# Editing a nanobody against a tetratricopeptide repeat protein

The target is a tetratricopeptide repeat protein from Gammaproteobacteria, possibly a single domain of it.

Target sequence: FYRKGIGTDQNDDLAFEWCKKAANKGSESAQYALGNMYLNGVGVKQDISESQLWFKESCDNGFDFACSKVDKK

Starting nanobody, numbered sequentially along the chain: QVQLQESGGGLVQAGGSLRLSCAASGSFISFIDGGWYRQAPGKLRELVAAIENPRMTLYADSVKGRFTISRDNAKNTVYLQMNSLKAEDTAVYYCNALEATEEGVNFYWGQGTQVTVSS

Predicted starting complex, target first:
């Protein structure tokens, strides 16, 4: 039972909680990280729709890396 | 590659102070910044303190008022000032960092530094 991490990935759940708090407070870099975590199932169950929402929010807040992740087509 | 180097751990008497440092090297971009976690024998790793962009801080209740996290962006270094140390603070302390890149995010963990508080 290692959902909360053992080894190099054991604290992904803690990292997700941090990213979520910062993202909800408007941090565009945390929004990008949260989008990636949802995309890859890091610290949270993979959810592509949620990932796209956070990438869009991050991009709209000026984080250029996120803009390339938003589906345009 | 980002590498994290912890320093500043050691043996200290209760009531004493230590300052931990976590220096990042390589192509480091920290957008969640750094955090300090600790793991005592037989316990799960727990968050101690974190500093987030845009300079938010969070502390575990057990360390509030005693520990201070800070960051030197020019040096890519995160510090944990630990005052009024207690025996229950004895643990291996790990720093972590988040690197944001065009390809995604990478999480890095240091190898840990032992802090031992004797009474």
């Amino acid at each position: 039972f290692y959902r909360k991490g053992i080894g190099t990935d054991q604290n992904d759940d803690l990292a997700f909680e941090w990213c979520k708090k910062a993202a909800n407070k408007g941090s565009e870099s945390a929004q990008y990280a949260l989008g990636n975590m949802y995309l890859n199932g890091v610290g949270v169950k993979q959810d592509i729709s949620e990932s796209q929402l956070w990438f869009k929010e991050s991009c709209d807040n000026g984080f250029d890396f996120a803009c390339s992740k938003v589906d345009k087509k | 590659q980002v590498q994290l180097q912890e320093s500043g751990g050691g043996l200290v008497q209760a009531g004493g102070s230590l300052r931990l440092s976590c220096a990042a090297s390589g192509s480091f971009i920290s957008f969640i910044d750094g955090g300090w976690y600790r793991q005592a024998p037989g316990k799960l790793r727990e968050l101690v303190a974190a500093i987030e962009n845009p300079r938010m801080t969070l502390y575990a209740d057990s360390v509030k008022g005693r520990f201070t996290i800070s960051r030197d962006n020019a040096k890519n270094t995160v510090y944990l000032q630990m005052n009024s140390l207690k025996a229950e603070d004895t643990a291996v302390y790990y720093c972590n960092a988040l690197e944001a890149t065009e390809e995604g995010v990478n999480f890095y963990w240091g190898q840990g530094t032992q802090v031992t508080v004797s009474s």

All structures and outcomes described here were computed rather than measured.

1. With the starting nanobody as the parent, the first edit was E to D at position 102 in CDR3. E102 lay against target F65, and its backbone hydrogen-bonded to target Y32 and K69. The edit was predicted to be harmless, and the parent stayed. Aspartate kept the F65 and K69 contacts, although the Y32 bond and binder E103's bond to K69 disappeared. Side-chain length seemed to matter little here.

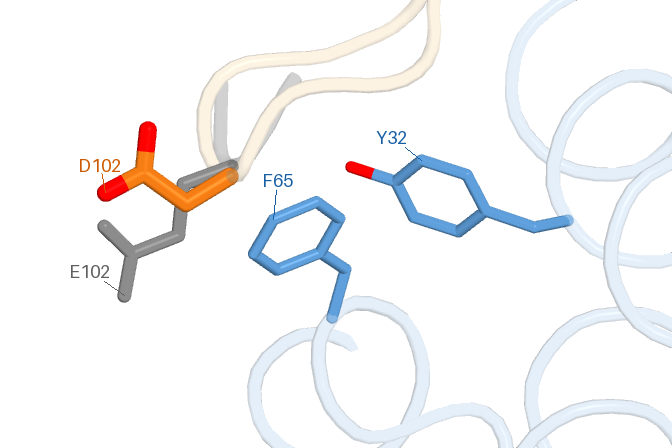
E to D at position 102 beside target Y32 and F65, with the old side chain gray, the new one orange and target residues blue. Each close-up shows one of several predicted models, with close polar atoms joined by dashes; the text follows the consensus of the predictions, so the two can differ.

2. This round combined A to F at position 50 in CDR2 with G to T at 104 and V to K at 105 in CDR3. A50 touched target W18, the G104 backbone bonded to target Y32, and V105 rested on target Y32, A33 and N36. The variant was inferior by the score, and its placement on the target was uncertain. Crowding or a poorly accommodated charge could be responsible, but no single edit could be blamed.

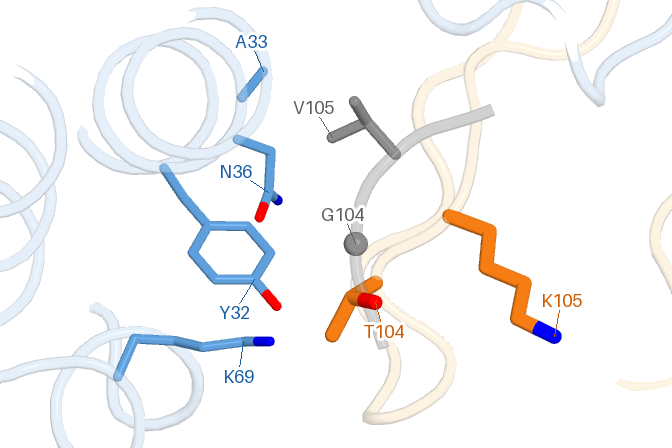
V to K at 105 and G to T at 104, with target Y32, A33, N36 and K69.

3. The edits were D to G at position 33 in CDR1 and T to I at 57 in CDR2, where neither residue had a steady target contact. Predicted affinity increased, and this became the parent. G33 only grazed target W18 and I57 made no steady contact, but binder I29, L98 and V105 gained packing against target F65, W18 and F1, respectively. Removing a charge near W18 may have helped, though neither edit was tested alone.

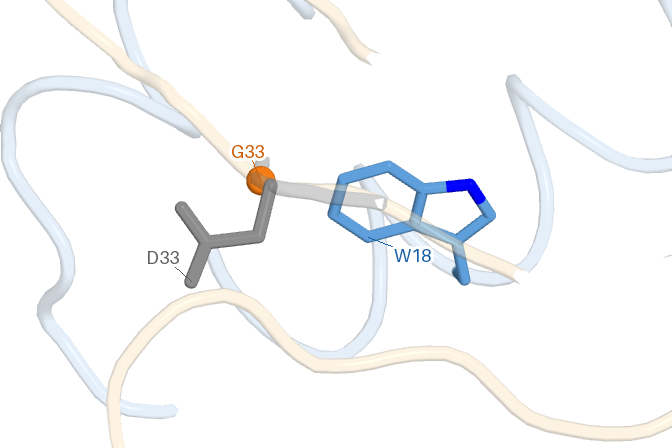
D to G at 33, with target W18.

4. Next came I to S at position 29 in CDR1 and L to F at 98 in CDR3. I29 had touched target F65, and L98 target W18. The modelled interaction got weaker. Serine lost F65, while phenylalanine reached target A15, W18 and C19, and binder L58 came away from W18. The ring's wider reach apparently did not make up for the packing lost elsewhere.

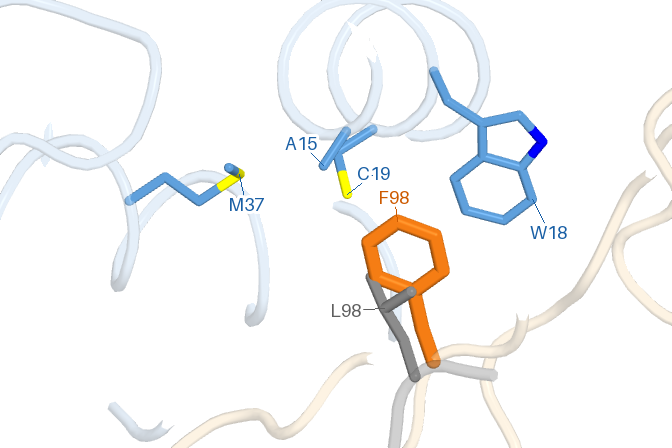
L to F at 98, with target A15, W18, C19 and M37.

5. This round paired I to L at position 32 in CDR1 with E to Y at 103 in CDR3. I32 sat against target S29, and the E103 backbone bonded to target K69. Predicted affinity decreased. Leucine touched target S29 and A33, and the tyrosine backbone bonded to target N40. The binder shifted, separating its I29 and A100 from target F65 and A100 from F63, which may explain the decline.

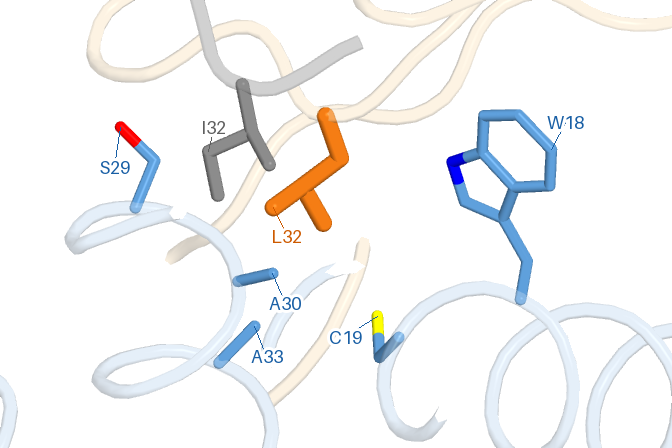
I to L at 32, with target W18, C19, S29, A30 and A33.

6. CDR2 received N to Y at position 53, P to K at 54 and M to V at 56. Only M56 had steady contacts, with target A22 and K25. The variant was superior by the score and became the parent. K54 formed a salt bridge with target E28, V56 brushed K25, and Y53 had no steady partner. Binder R55 bonded to the K25 backbone, and I57 settled on target W18 and K21. Charge pairing and a better-seated loop probably both contributed.

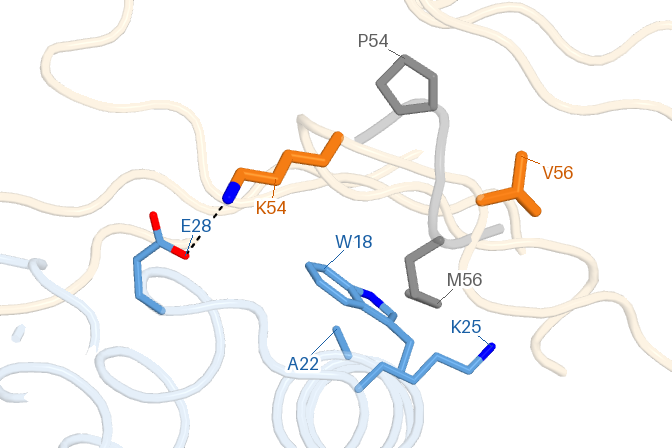
M to V at 56 and P to K at 54, with target W18, A22, K25 and E28.

7. The edits were L to T at position 58 in CDR2 and T to D at 101 in CDR3. L58 lay on target W18 and K21, and the T101 backbone bonded to target Y32. The modelled interaction became much weaker. The binder moved, leaving T58 without a steady contact and D101 only skimming target Y32 and F65. Lost hydrophobic packing at 58 was a plausible cause, but this round could not separate the edits.

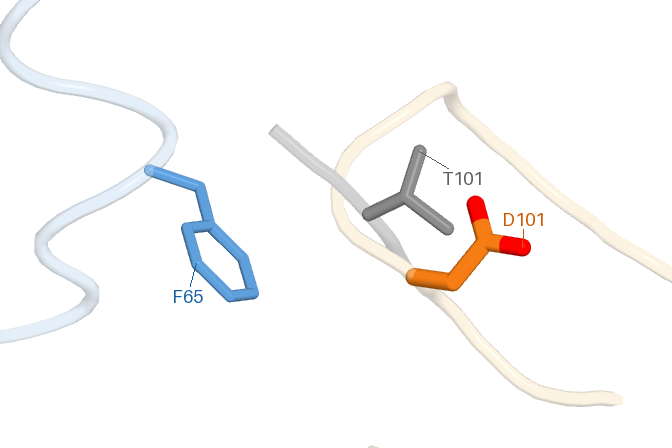
T to D at 101, with target F65.

8. The single edit was Y to F at position 53 in CDR2, where tyrosine had no steady target contact. Predicted affinity was essentially unchanged, and the parent stayed. Phenylalanine found no partner either, suggesting that the hydroxyl group contributed little.

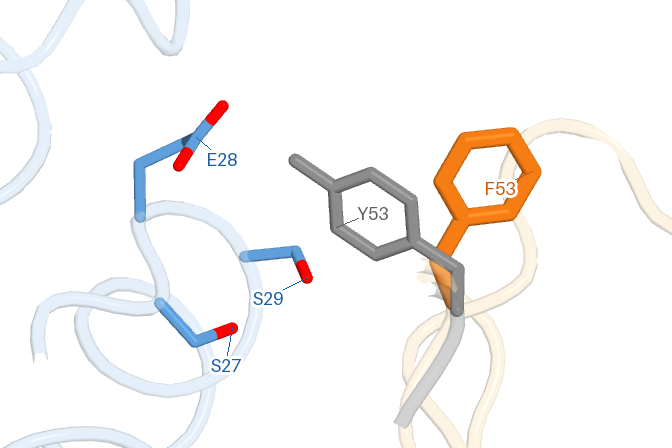
Y to F at 53, with target S27, E28 and S29.

9. This round joined I to N at position 32 in CDR1 with F to Y at 107 in CDR3. I32 touched target W18, S29, A30 and A33. F107 touched target F1, A15, M37 and V42, and paired backbones with target Y2 and K4. The combination was predicted to be very harmful. Asparagine contacted only target S29, and tyrosine only target Y2 and A15. Both edits put polar groups on largely nonpolar surfaces, a likely reason for the loss.

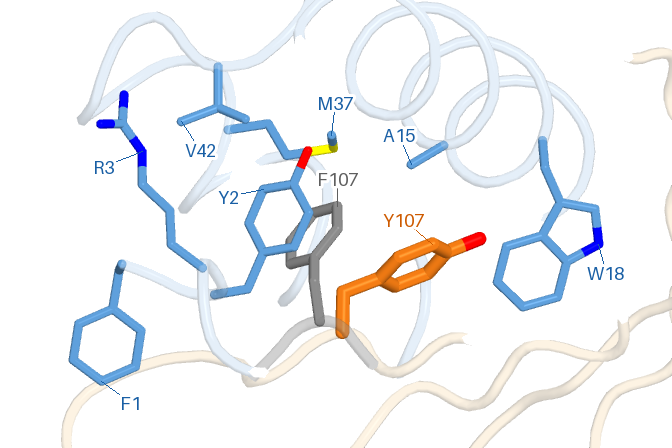
F to Y at 107, with target F1, Y2, R3, A15, W18, M37 and V42.

10. The edits were G to V at position 34 in CDR1 and L to H at 98 in CDR3. G34 grazed target W18, while L98 packed against it. Predicted affinity decreased sharply. Histidine still touched W18, but valine had no steady contact, and binder Y37 lost its hydrogen bond to W18. Added bulk or polarity may have disturbed the fit around the tryptophan.

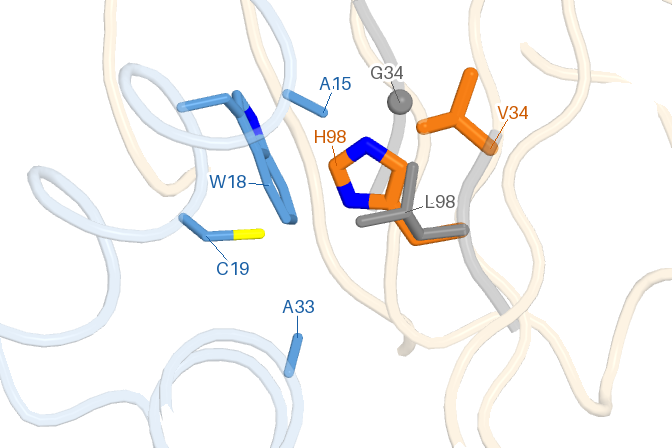
L to H at 98 and G to V at 34, with target A15, W18, C19 and A33.

11. E to D at position 52 in CDR2 shortened a side chain that hydrogen-bonded to target S27. The result was inferior by the score. Aspartate kept that bond, but binder Y37 and I57 lost contacts with target W18, and R55 its bond to target K25. Reaching S27 with a shorter side chain may have pulled the loop out of position.

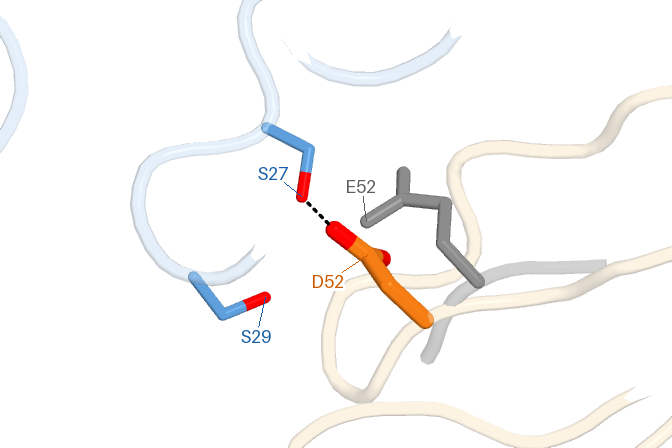
E to D at 52, with target S27 and S29.

12. The edit was S to R at position 30 in CDR1, where serine only brushed target F63 and F65. The modelled interaction got stronger, giving a new parent. Arginine packed against both rings and formed a salt bridge with target D64. Its long hydrocarbon stem and positive tip appeared well matched to an aromatic patch containing an acidic residue.

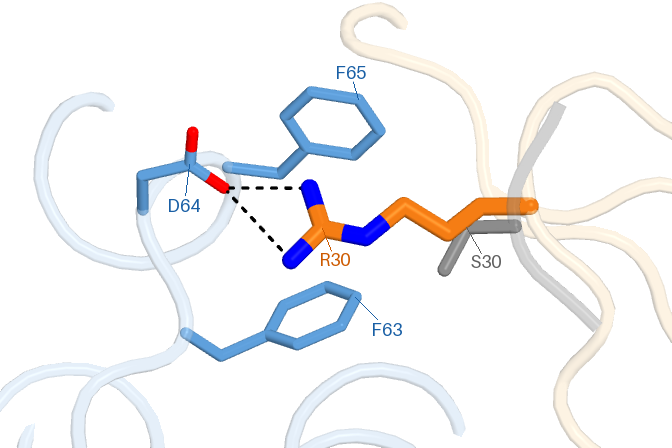
S to R at 30, with target F63, D64 and F65.

13. This round combined I to V at position 57 in CDR2 with A to L at 100 in CDR3. I57 lay on target W18, K21 and A22, with a backbone bond to K25, while A100 touched target Y32, F63 and F65. The variant was far inferior by the score. Valine only grazed K25. Leucine gained target S29 and A33 but lost F65, and binder R30's salt bridge broke. One site may have been underfilled and the other overfilled.

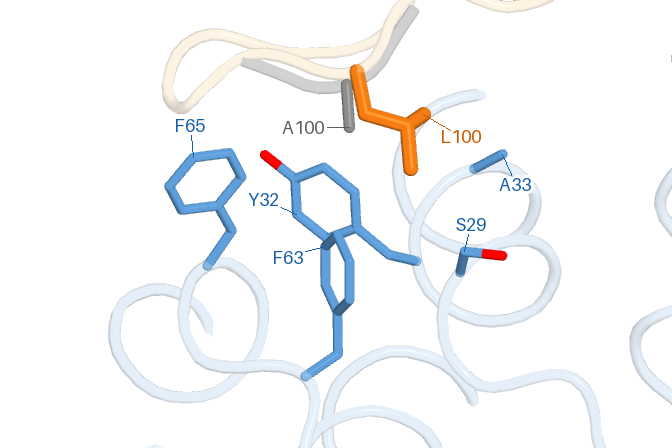
A to L at 100, with target S29, Y32, A33, F63 and F65.

14. In CDR3, T to V at position 101 accompanied V to Q at 105. The T101 backbone bonded to target Y32, and V105 touched target F1, Y32, A33 and N36. Predicted affinity fell steeply. V101 retained the backbone bond, whereas Q105 exchanged its packing for a hydrogen bond to N36. That exchange seemed the likelier cause, although it was not isolated.

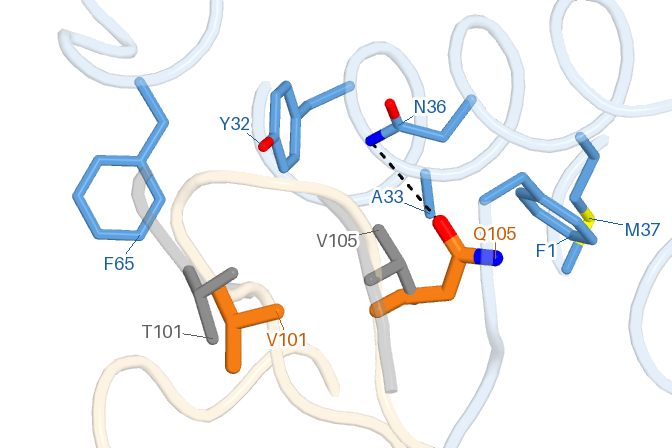
V to Q at 105 and T to V at 101, with target F1, Y32, A33, N36, M37 and F65.

15. The edit was I to Y at position 32 in CDR1, replacing a residue that rested on target S29 and A33. This was predicted to be very harmful. The tyrosine touched S29 and target F63 instead, while binder R30 lost both F63 and its salt bridge to target D64. The large ring probably displaced the arginine.

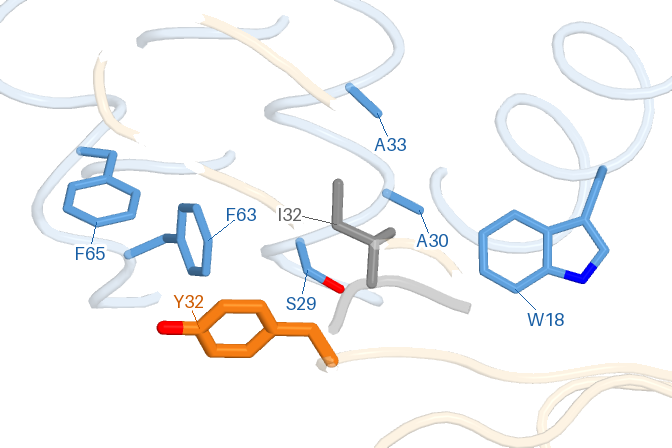
I to Y at 32, with target W18, S29, A30, A33, F63 and F65.

16. CDR3 received T to D at position 101 and N to R at 106. The T101 backbone bonded to target Y32, and N106 lightly touched target Y2 and K4. Predicted affinity increased, and the variant became the parent. D101 kept the backbone bond, and R106 had no steady contact. Elsewhere, binder Y37 bonded to the target L14 backbone and L98 reached target A15, while F107 lost target F1 and K4. These contacts did not clearly explain the gain, but aspartate at 101 was evidently tolerated.

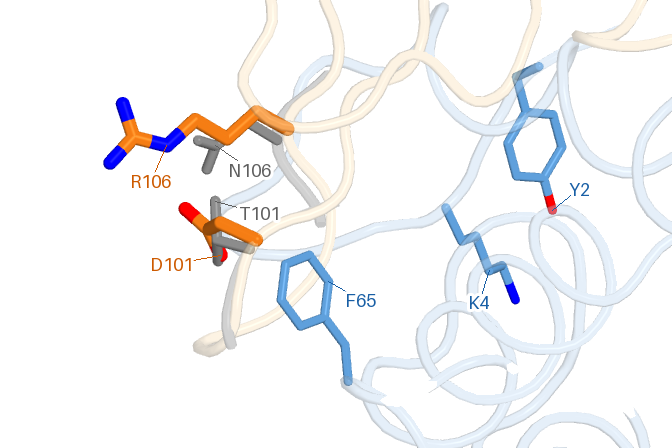
T to D at 101 and N to R at 106, with target Y2, K4 and F65.

17. This round paired I to Y at position 32 with L to T at 58. I32 touched target S29 and A33, and L58 target W18 and K21. The modelled interaction weakened greatly. In a shifted pose, the tyrosine again met target F63 as binder R30 lost its salt bridge, and T58 only brushed target K25. Binder E52 also came close to the like-charged target E28. Both edited sites probably fitted less well.

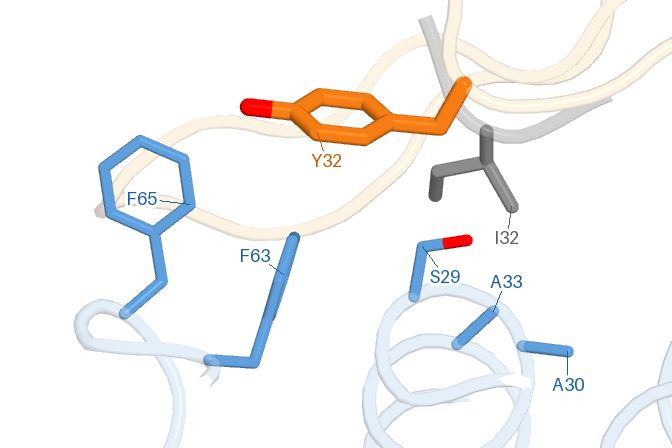
I to Y at 32, with target S29, A30, A33, F63 and F65.

18. L to T at position 58 was made alone, replacing the leucine against target W18 and K21. Predicted affinity decreased sharply. Threonine made no steady contact, the binder shifted, and its I29, I32 and L47 lost target F65, A33 and W18, respectively. Leucine thus appeared to anchor the pose, and its removal could account for the outcome of round 7.

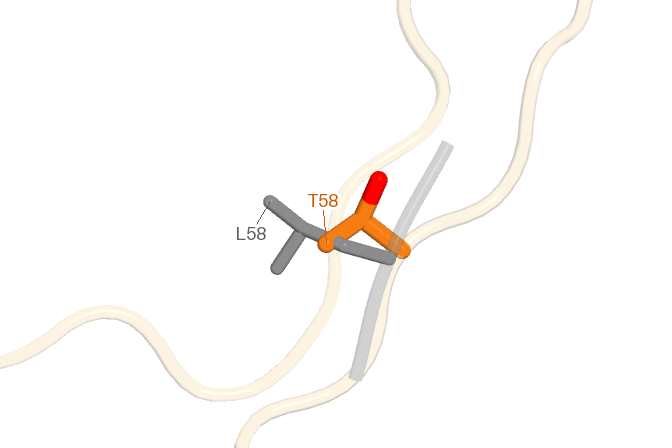
L to T at 58, with the old binder overlaid on the new pose and no target residue near enough to draw.

The best design came from round 16 and carried the edits of rounds 3, 6, 12 and 16. It was far superior to the start by the score, and its interface was predicted with confidence.

Final sequence: QVQLQESGGGLVQAGGSLRLSCAASGSFIRFIGGGWYRQAPGKLRELVAAIEYKRVILYADSVKGRFTISRDNAKNTVYLQMNSLKAEDTAVYYCNALEADEEGVRFYWGQGTQVTVSS

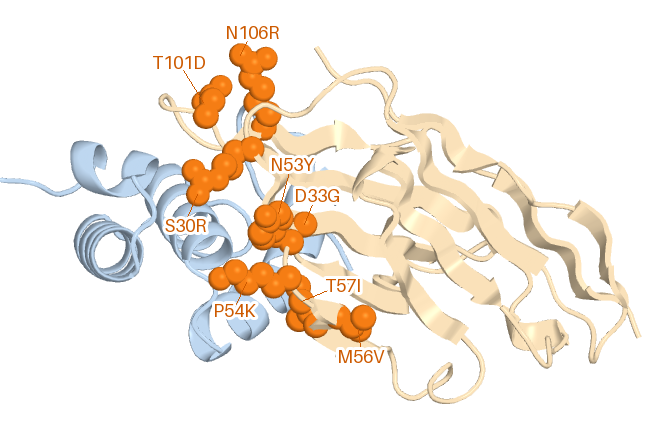
The final complex, with the target pale blue, the binder pale orange and side chains that differ from the start as orange spheres.

Against this target, the predictions favor hydrophobic cover around W18, supplied by binder L47, A50, I57, L58 and L98, with Y37 adding hydrogen bonds. The target's F63, D64 and F65 patch suits a long, positive side chain at binder position 30, flanked by I29 and a small A100. Target S29 and A33 suit a compact aliphatic residue such as I32. In CDR3, nonpolar V105 and F107 cover the target's Y32, A33, A15 and M37 surface. Binder positions 101 to 104 bond to target Y32 and K69 through their backbones, and some side-chain variation was tolerated at 101 and 102.

The clearest things to avoid, each tested alone, are threonine at binder position 58, tyrosine at 32 and shortening E52 to aspartate. Combined edits also suggest avoiding more polar residues at 32, 98, 105 and 107, and extra bulk at 34, 50, 100 and 104. New local contacts were often predicted to be a poor trade when established packing was lost elsewhere.